# Designing a minibinder against CcmA

A valine sits on a strand of CcmA, a cell shape determination protein from Campylobacterales, offering a small greasy foothold among charged and polar neighbours. Here a 64-residue helical minibinder is mutated against that surface, and each mutant is compared with its parent, the best design so far. Nothing is measured at the bench: every structure and every effect on binding is a computed prediction.

Target: MGIFSNGNQSHQNTRSDSSTTIITAGTEIRGDIKLSCNLYIDGYFEGNIVSEQEINIGKEGKIKGEIVALRVIVQGLAEGSINANRVDIKPDGKVTGSVISEEFVIEAKGIFEGNSLVKRPEEDTIKNNTSKIKKEEKEKNTSDTQIDKVL

Starting binder: SNMSAEEVFREIERVYRELMEILSERDKEFVRRIYAMAREKRKNRRFLRPILRFLRRRLRKAQQ

Computed backbone of the complex, before any changes:
């Protein structure tokens, strides 16, 4: 019974994959930012910004310019253009300009003024058709499959 | 159409080359950084898609 105490029971498999750069209110930046992590911003940024992950514009935050990310969440203000897979405008958030995304959600009291182009990911419709071909292979006894879950 | 990451990246390269022919030097620096980022992550189709959309939009604006 004695080794329990050292398990660091905090689950050692935790990964720090949610690193976040935080820009607090009162900060003003002009220029270009490239991030490999999430961004949470309550300050002001003007220019071009790209993140490999998520950009969250907090209630005090404002970005003016071009934004590229996997997901953009707007609680404050964004002016210019957003290119992301998903964009969420939260209550009281405002986007002015253009949004090009695969998903675009505006919550109650969110404001969008401008143009939006929502593009579905080039979906796996063709892949689904190809997958039906694989059904034969699943034959190895499995009848169930359906392939419905095949990607 | 269902583009693989490799196909998306090749489109990024094509648009990048066109942009570099017509953008001012001041505007080229950010586009070079985005292209370098896309090269590093060229197997990540989810990340490459918004990059491609951004570059295509920038190319359309530059051709106006």
């Amino acid at each position: 019974m004695g080794i329990f105490s050292n398990g660091n029971q905090s689950h050692q498999n935790t990964r720090s994959d949610s690193s976040t750069t935080i820009i607090t209110a009162g900060t003003e930046i002009r220029g270009d930012i490239k991030l490999s992590c999430n961004l949470y911003i309550d300050g002001y940024f003007e220019g071009n910004i790209v993140s490999e992950q998520e950009i969250n514009i907090g209630k005090e935050g404002k970005i003016k310019g071009e934004i590229v990310a996997l997901r953009v969440i707007v609680q404050g203000l964004a002016e210019g253009s957003i290119n992301a897979n998903r964009v969420d405008i939260k209550p009281d958030g405002k986007v002015t300009g253009s949004v090009i995304s695969e998903e675009f959600v505006i919550e109650a009291k969110g404001i969008f003024e401008g143009n939006s182009l929502v593009k579905r990911p080039e979906e796996d419709t063709i892949k689904n058709n190809t997958s039906k071909i694989k059904k034969e292979e699943k034959e190895k006894n499995t009848s169930d499959t359906q392939i419905d879950k095949v990607l | 159409s269902n583009m693989s990451a490799e196909e998306v990246f090749r489109e990024i390269e094509r648009v990048y080359r066109e942009l570099m022919e017509i953008l001012s030097e001041r505007d080229k620096e950010f586009v070079r950084r985005i292209y370098a980022m896309a090269r590093e992550k060229r197997k990540n189709r989810r990340f490459l898609r918004p990059i491609l959309r951004f570059l295509r939009r920038r190319l359309r604006k530059a051709q106006q």

At the start, Phe30, Ile34 and Met37 of the binder's second helix gather around that valine, the target's Val50. The third helix adds Phe47 and reaches across the neighbouring strands with Pro50, Phe54 and several arginines.

Mutant 1. As far as predicted binding goes, aspartate in place of Arg53 is detrimental. This third-helix arginine lies against the target's Ile100 and forms a salt bridge with Glu102. Aspartate pairs with the target's Lys119 instead, and the binder shifts. On this parent, the new bridge apparently does not repay the lost contacts.

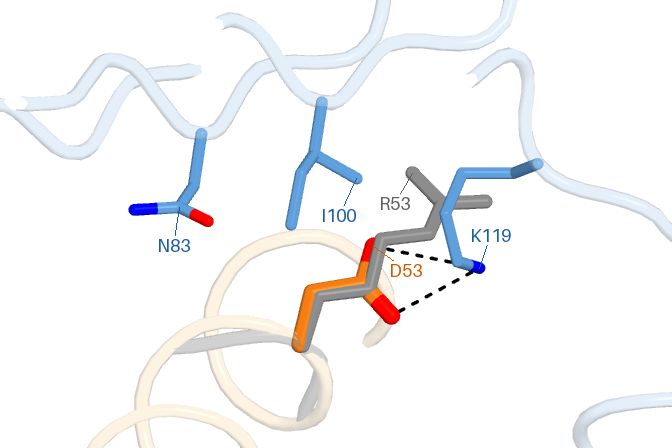
Aspartate (orange) in place of Arg53 (gray), with the old binder laid onto the new pose and target Asn83, Ile100 and Lys119 in blue. Dashes in these pictures mark polar contacts in a single prediction; the description keeps to bonds found in a majority of the models.

Mutant 2. Tryptophan in place of Phe47, valine in place of Arg49 and lysine in place of Arg57 give a large predicted regression. In the parent, Phe47 covers target Val50, Glu52 and Leu70, Arg49 pairs with Glu102, and Arg57 hydrogen-bonds to Ser98. The mutant cannot be placed reliably, and the blame cannot be divided among these third-helix changes.

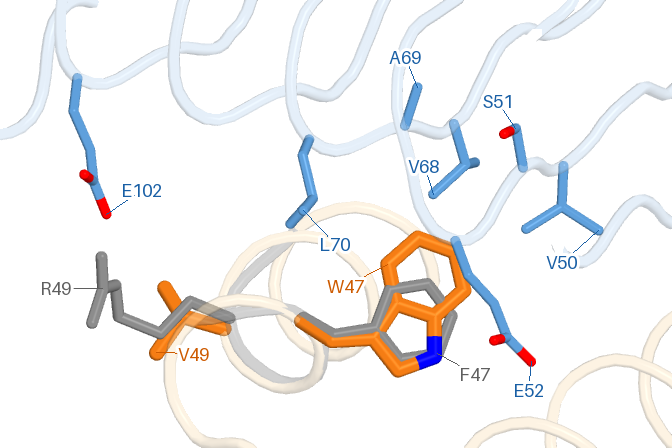
Tryptophan in place of Phe47 and valine in place of Arg49, laid onto the parent's pose near target Val50, Glu52, Leu70 and Glu102.

Mutant 3. With phenylalanine in place of Tyr35, the modelled interaction is undermined. The mutation removes a hydroxyl from the second helix, but neither ring touches the target steadily, so the contacts do not explain the loss.

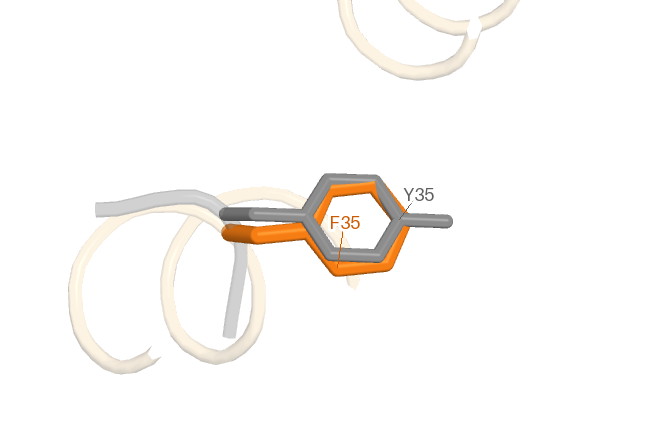
Phenylalanine in place of Tyr35, with no target residue near enough to draw.

Mutant 4. Glutamine in place of Arg46 is detrimental to predicted binding. Arg46, early in the third helix, has a backbone hydrogen bond with the target's Asn85. Glutamine could in principle keep such a bond, but the mutant's placement is uncertain and the cause stays unclear.

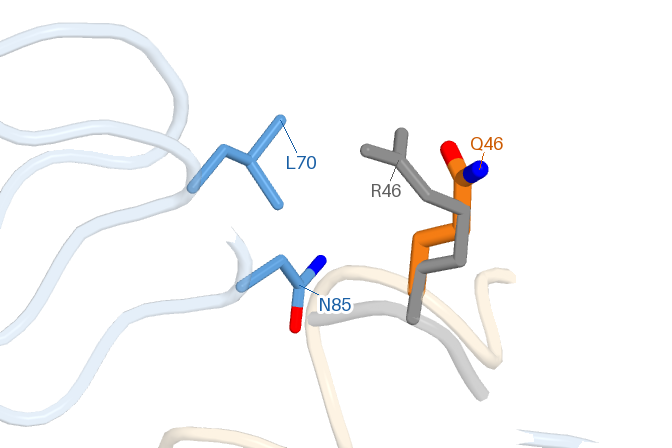
Glutamine in place of Arg46, beside target Leu70 and Asn85.

Mutant 5. Arginine in place of Phe54 is computed to fall far behind the parent. The ring rests on the target's Glu66, Val68 and Asn83, whereas the mutant has no dependable pose. A flexible, charged side chain is probably a poor cover for Val68, even with a glutamate nearby.

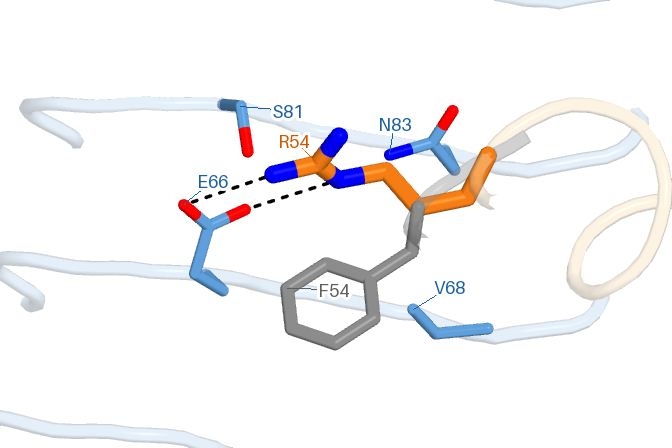
Arginine in place of Phe54, near target Glu66, Val68 and Asn83.

Mutant 6. With phenylalanine in place of Tyr16, valine in place of Met37, aspartate in place of Arg53 and tyrosine in place of Phe54, the predicted interaction is severely undermined. Tyr16, in the first helix, has no steady target contact, while Met37 stretches over target Lys34, Val50 and Glu52. Valine may be too short for that job, but an unresolved pose and simultaneous changes leave this a guess.

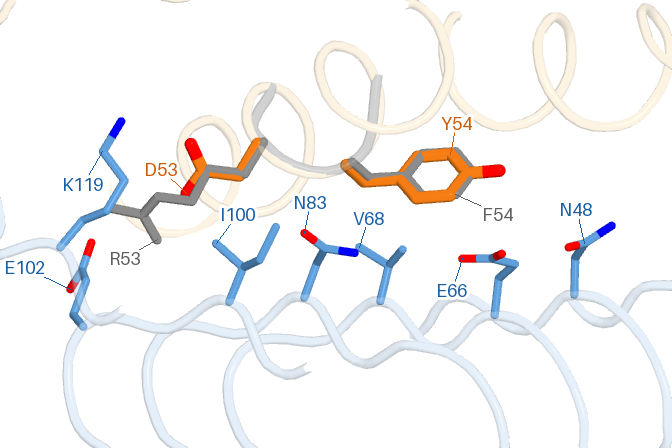
Aspartate in place of Arg53 and tyrosine in place of Phe54, laid onto the parent's pose near target Glu66, Val68, Ile100 and Lys119.

Mutant 7. Leucine in place of Phe30, aspartate in place of Phe54 and histidine in place of Arg57 are together highly detrimental to predicted binding. Phe30 normally lies on target Asp32, Asn48 and Val50. Losing both rings and bringing an acid toward the target's Glu66 could be costly, though there is no trustworthy pose to check.

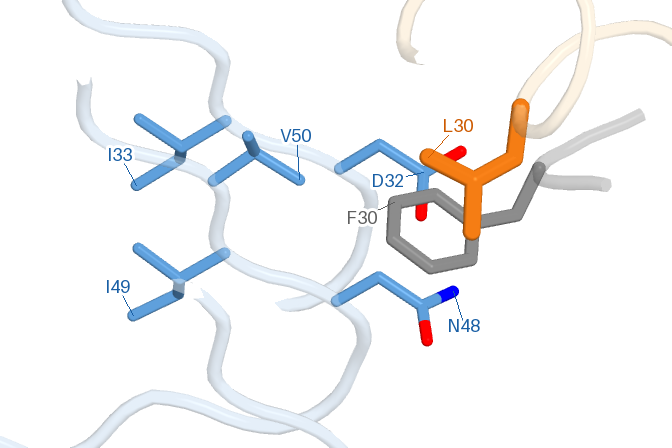
Leucine in place of Phe30, by target Asp32, Asn48 and Val50.

Mutant 8. Lysine in place of Ser1, isoleucine in place of Phe30, glutamate in place of Lys41 and valine in place of Arg57 make a large computed step backward. In the parent, Ser1 has a backbone hydrogen bond with target Glu122, and the loop residue Lys41 pairs with target Glu52. Reversing that lysine's charge plausibly contributes, but the mutant's position on the target is unsettled.

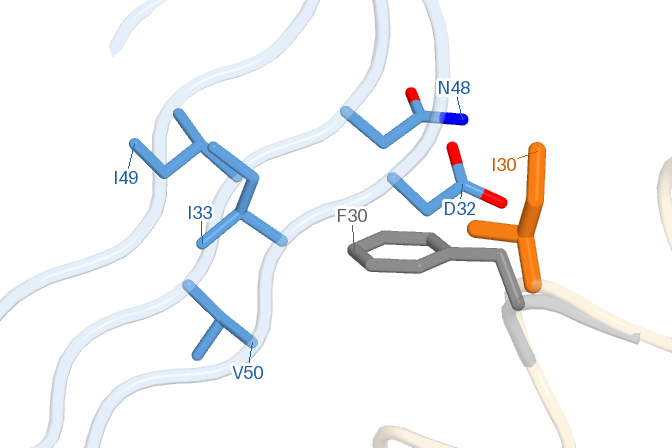
Isoleucine in place of Phe30, laid onto the parent's pose near target Asp32, Asn48 and Val50.

Mutant 9. With lysine in place of Glu40, aspartate in place of Arg53, tyrosine in place of Phe54 and lysine in place of Arg58, the predicted interaction is strengthened. The binder shifts, and Asp53 bridges to target Lys119 while also touching Ile100. Tyr54 keeps the old ring's contacts, and Arg57 gains one with target Ser81. Neither new lysine has a steady partner, and Arg58's hydrogen bond to target Asn48 is gone. Asp53 loses alone and alongside Tyr54 in mutant 6, so its value seems to depend on context. All four mutations carry forward.

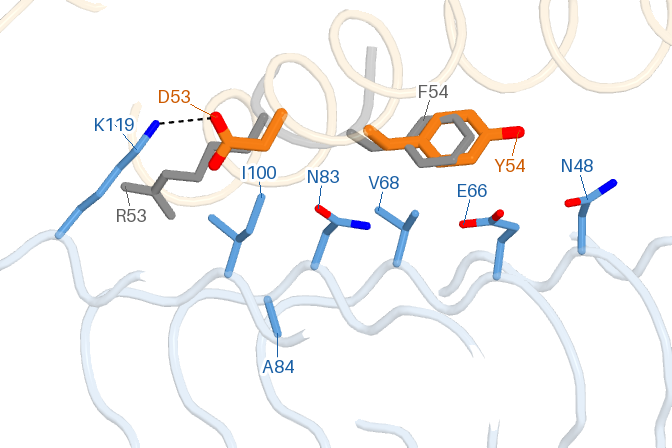
Aspartate in place of Arg53 and tyrosine in place of Phe54, with target Glu66, Val68, Asn83, Ile100 and Lys119.

Mutant 10. Valine in place of the binder's Pro50 is beneficial for predicted binding. It keeps proline's contacts with target Ala84 and Asn85 and adds Asn83. Nearby, Tyr54 gains a hydrogen bond to target Glu66, although Arg57 no longer leans on Ser81. Valine may fill the spot better, and it restores a backbone NH to the helix. This is the new parent.

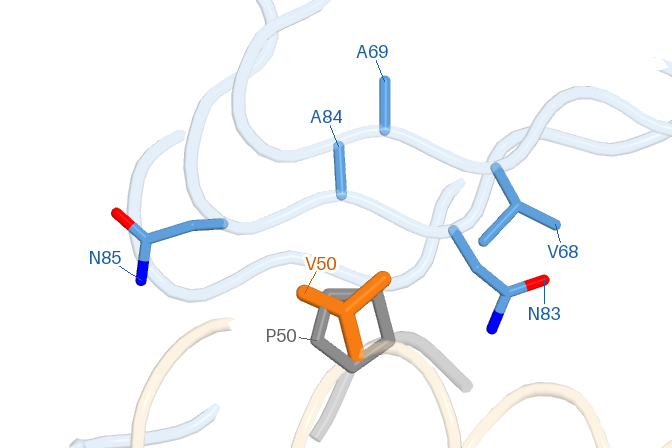
Valine in place of Pro50, against target Asn83, Ala84 and Asn85.

Mutant 11. Tyrosine in place of Phe30, leucine in place of Asn44, valine in place of Arg45 and glutamine in place of Arg57 bring essentially no predicted change. Tyr30 keeps most of the ring's contacts, Leu44 grazes target Leu70, and Val45 has no lasting partner. Gln57 trades hydrogen bonds to target Ser81, Asn83 and Ser98 for contact with Ile100. Gains and losses may cancel, and the parent stays.

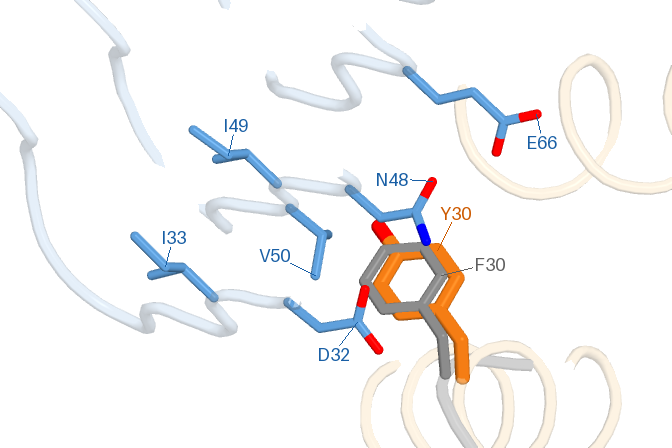
Tyrosine in place of Phe30, near target Asp32, Asn48 and Val50.

Mutant 12. With valine in place of Ile34, the modelled interaction is about as strong as the parent's. The binder shifts, but the smaller side chain still reaches the target's Val50, suggesting that isoleucine's extra carbon is dispensable. The parent is retained.

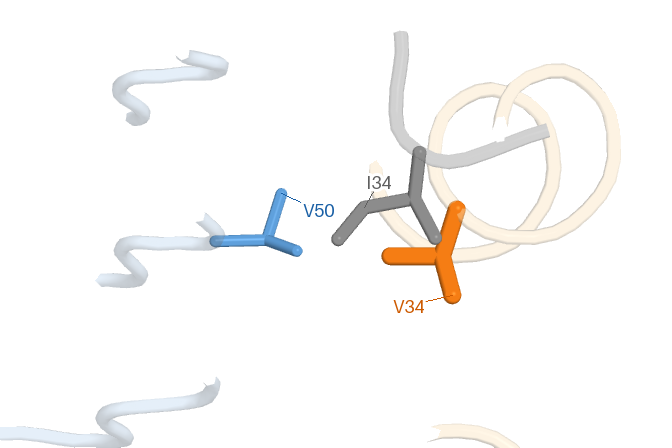
Valine in place of Ile34, beside the target's Val50.

Mutant 13. Leucine in place of Arg33, valine in place of Ile34 and leucine in place of Phe47 are jointly beneficial for predicted binding. Arg33 only brushes the target's Lys34, whereas leucine settles against it, perhaps because it suits the lysine's carbon stem without repelling its charge. Val34 still meets target Val50, and Leu47 keeps Glu52 and Leu70. Met37 and Arg46 gain contacts with target Ser51 and Leu70, respectively, while Glu29 comes near the like-charged target Asp32. No single mutation can claim the gain, and all three enter the parent.

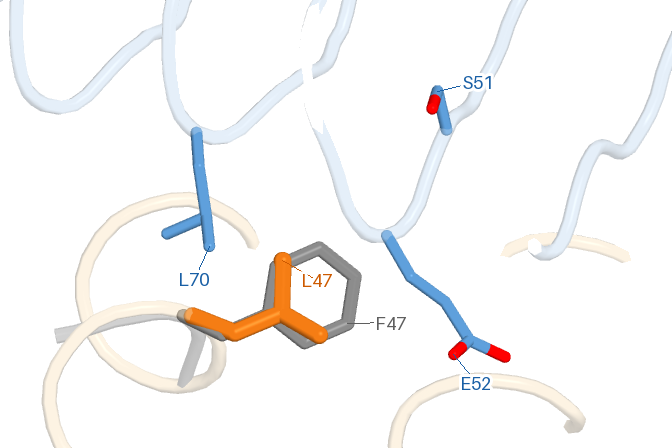
Leucine in place of Phe47, by target Ser51, Glu52 and Leu70.

Mutant 14. Aspartate in place of Met37 is a large predicted regression. It forms a salt bridge with target Lys34, but gives up methionine's contacts with Val50 and Ser51 and sits close to the negative Glu52. The binder's Lys40 also ends up near target Lys34. Lost packing and like-charge repulsion probably outweigh the new bridge.

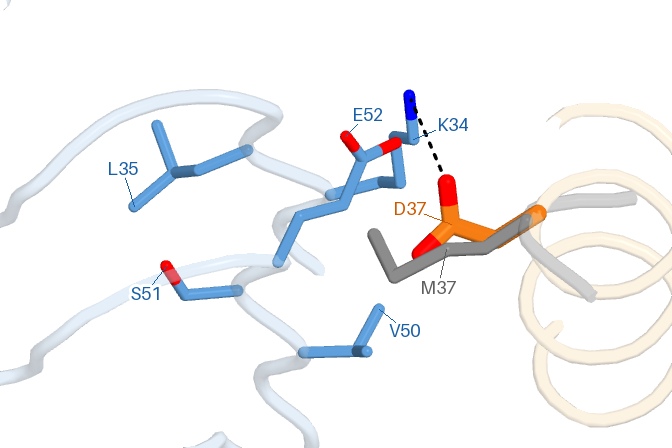
Aspartate in place of Met37, among target Lys34, Val50, Ser51 and Glu52.

Mutant 15. With valine in place of Asn2, lysine in place of Phe30 and tyrosine in place of Met37, the computed interaction is greatly weakened. Asn2 merely skims target Glu122, but the other two residues cover the target's Val50. A charge and a bulky ring may fit that patch badly, though no reliable pose emerges to show it.

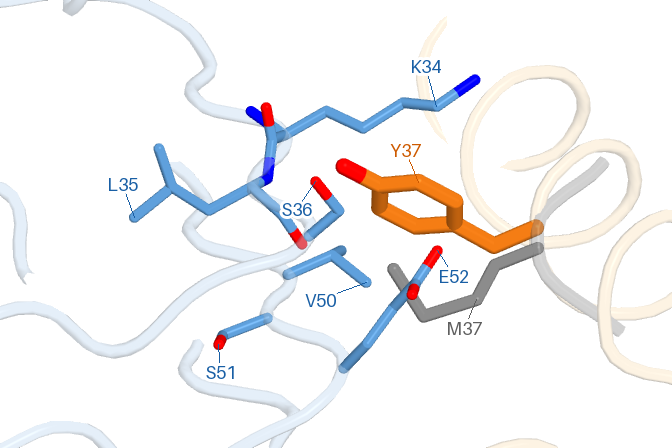
Tyrosine in place of Met37, near target Lys34, Val50 and Glu52.

Mutant 16. Tryptophan in place of Ser1, histidine in place of Leu52, aspartate in place of Tyr54 and asparagine in place of Arg57 are strongly detrimental to predicted binding. The first two positions have no steady target contact before or after. Asp54 still touches target Val68 and hydrogen-bonds to Asn83, but replaces tyrosine's bond to Glu66 with a likely repulsion. Asn57 loses the hydrogen bond to target Ser81 and hardly reaches Ile100.

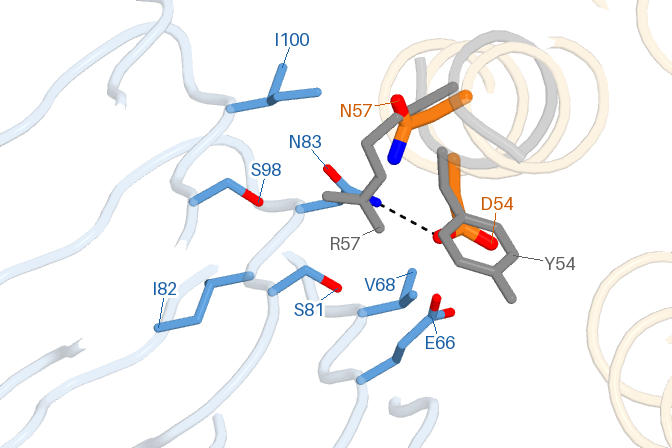
Aspartate in place of Tyr54 and asparagine in place of Arg57, with target Glu66, Val68, Ser81, Asn83 and Ile100.

Mutant 17. Lysine in place of Glu29, methionine in place of Phe30, valine in place of Tyr54 and asparagine in place of Arg57 are predicted to fall behind the parent. Lys29 removes a like-charge pairing with target Asp32, and Met30 spreads toward target Glu66 and Val68. However, Val54 and Asn57 lose the hydrogen bonds to target Glu66 and Ser81, which may cost more than the other changes return.

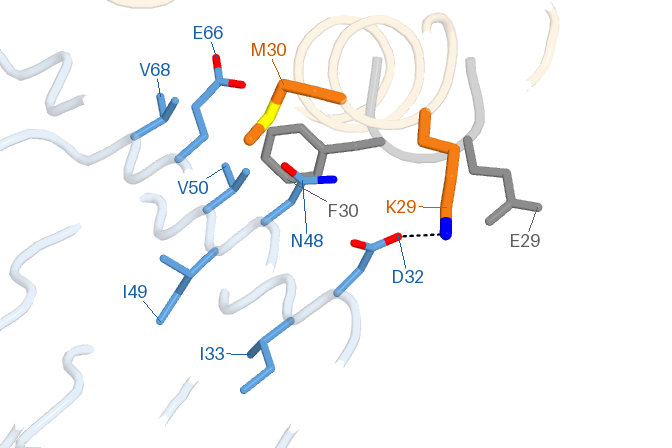
Methionine in place of Phe30 and lysine in place of Glu29, near target Asp32, Asn48, Val50, Glu66 and Val68.

The best design overall is mutant 13, predicted to bind far better than the start. It carries Leu33, Val34, Lys40, Leu47, Val50, Asp53, Tyr54 and Lys58.

Final binder: SNMSAEEVFREIERVYRELMEILSERDKEFVRLVYAMARKKRKNRRLLRVILDYLRRKLRKAQQ

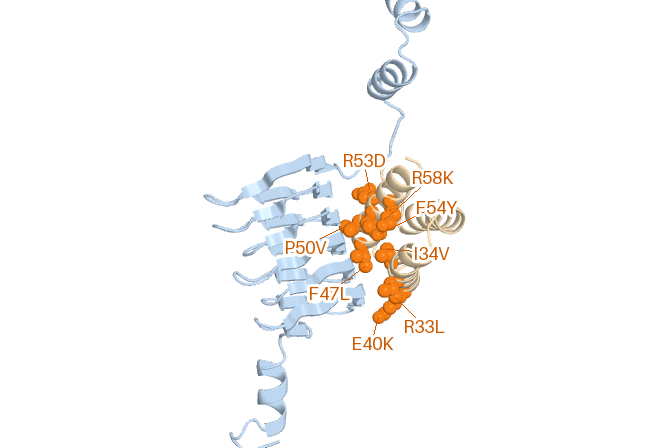
The whole final complex, with the target pale blue, the binder pale orange and the side chains that differ from the start as orange spheres.

On the binder's second helix, the predictions favor a hydrophobic cover for the target's Val50 and Lys34: an aromatic ring at position 30, leucine at 33, valine or isoleucine at 34 and methionine at 37. On the third, they favor leucine at 47 against target Leu70, valine over proline at 50, and a ring at 54 over target Val68, where tyrosine can also bond to Glu66. Of the retained mutations, only valine at 50 shows a predicted gain on its own.

Around that core, the favored design matches polar partners. Its Lys40 and Lys41 pair with target Glu52, Lys58 with target Glu66 and Asp53 with target Lys119, while the long Arg57 reaches target Ser81 and Ile100. The predictions argue for leaving the binder's Tyr35 and Arg46 alone, and for judging Asp53 together with its neighbours. Above all, they argue against charged side chains at 37, 54 and probably 30, even where a salt bridge looks within reach.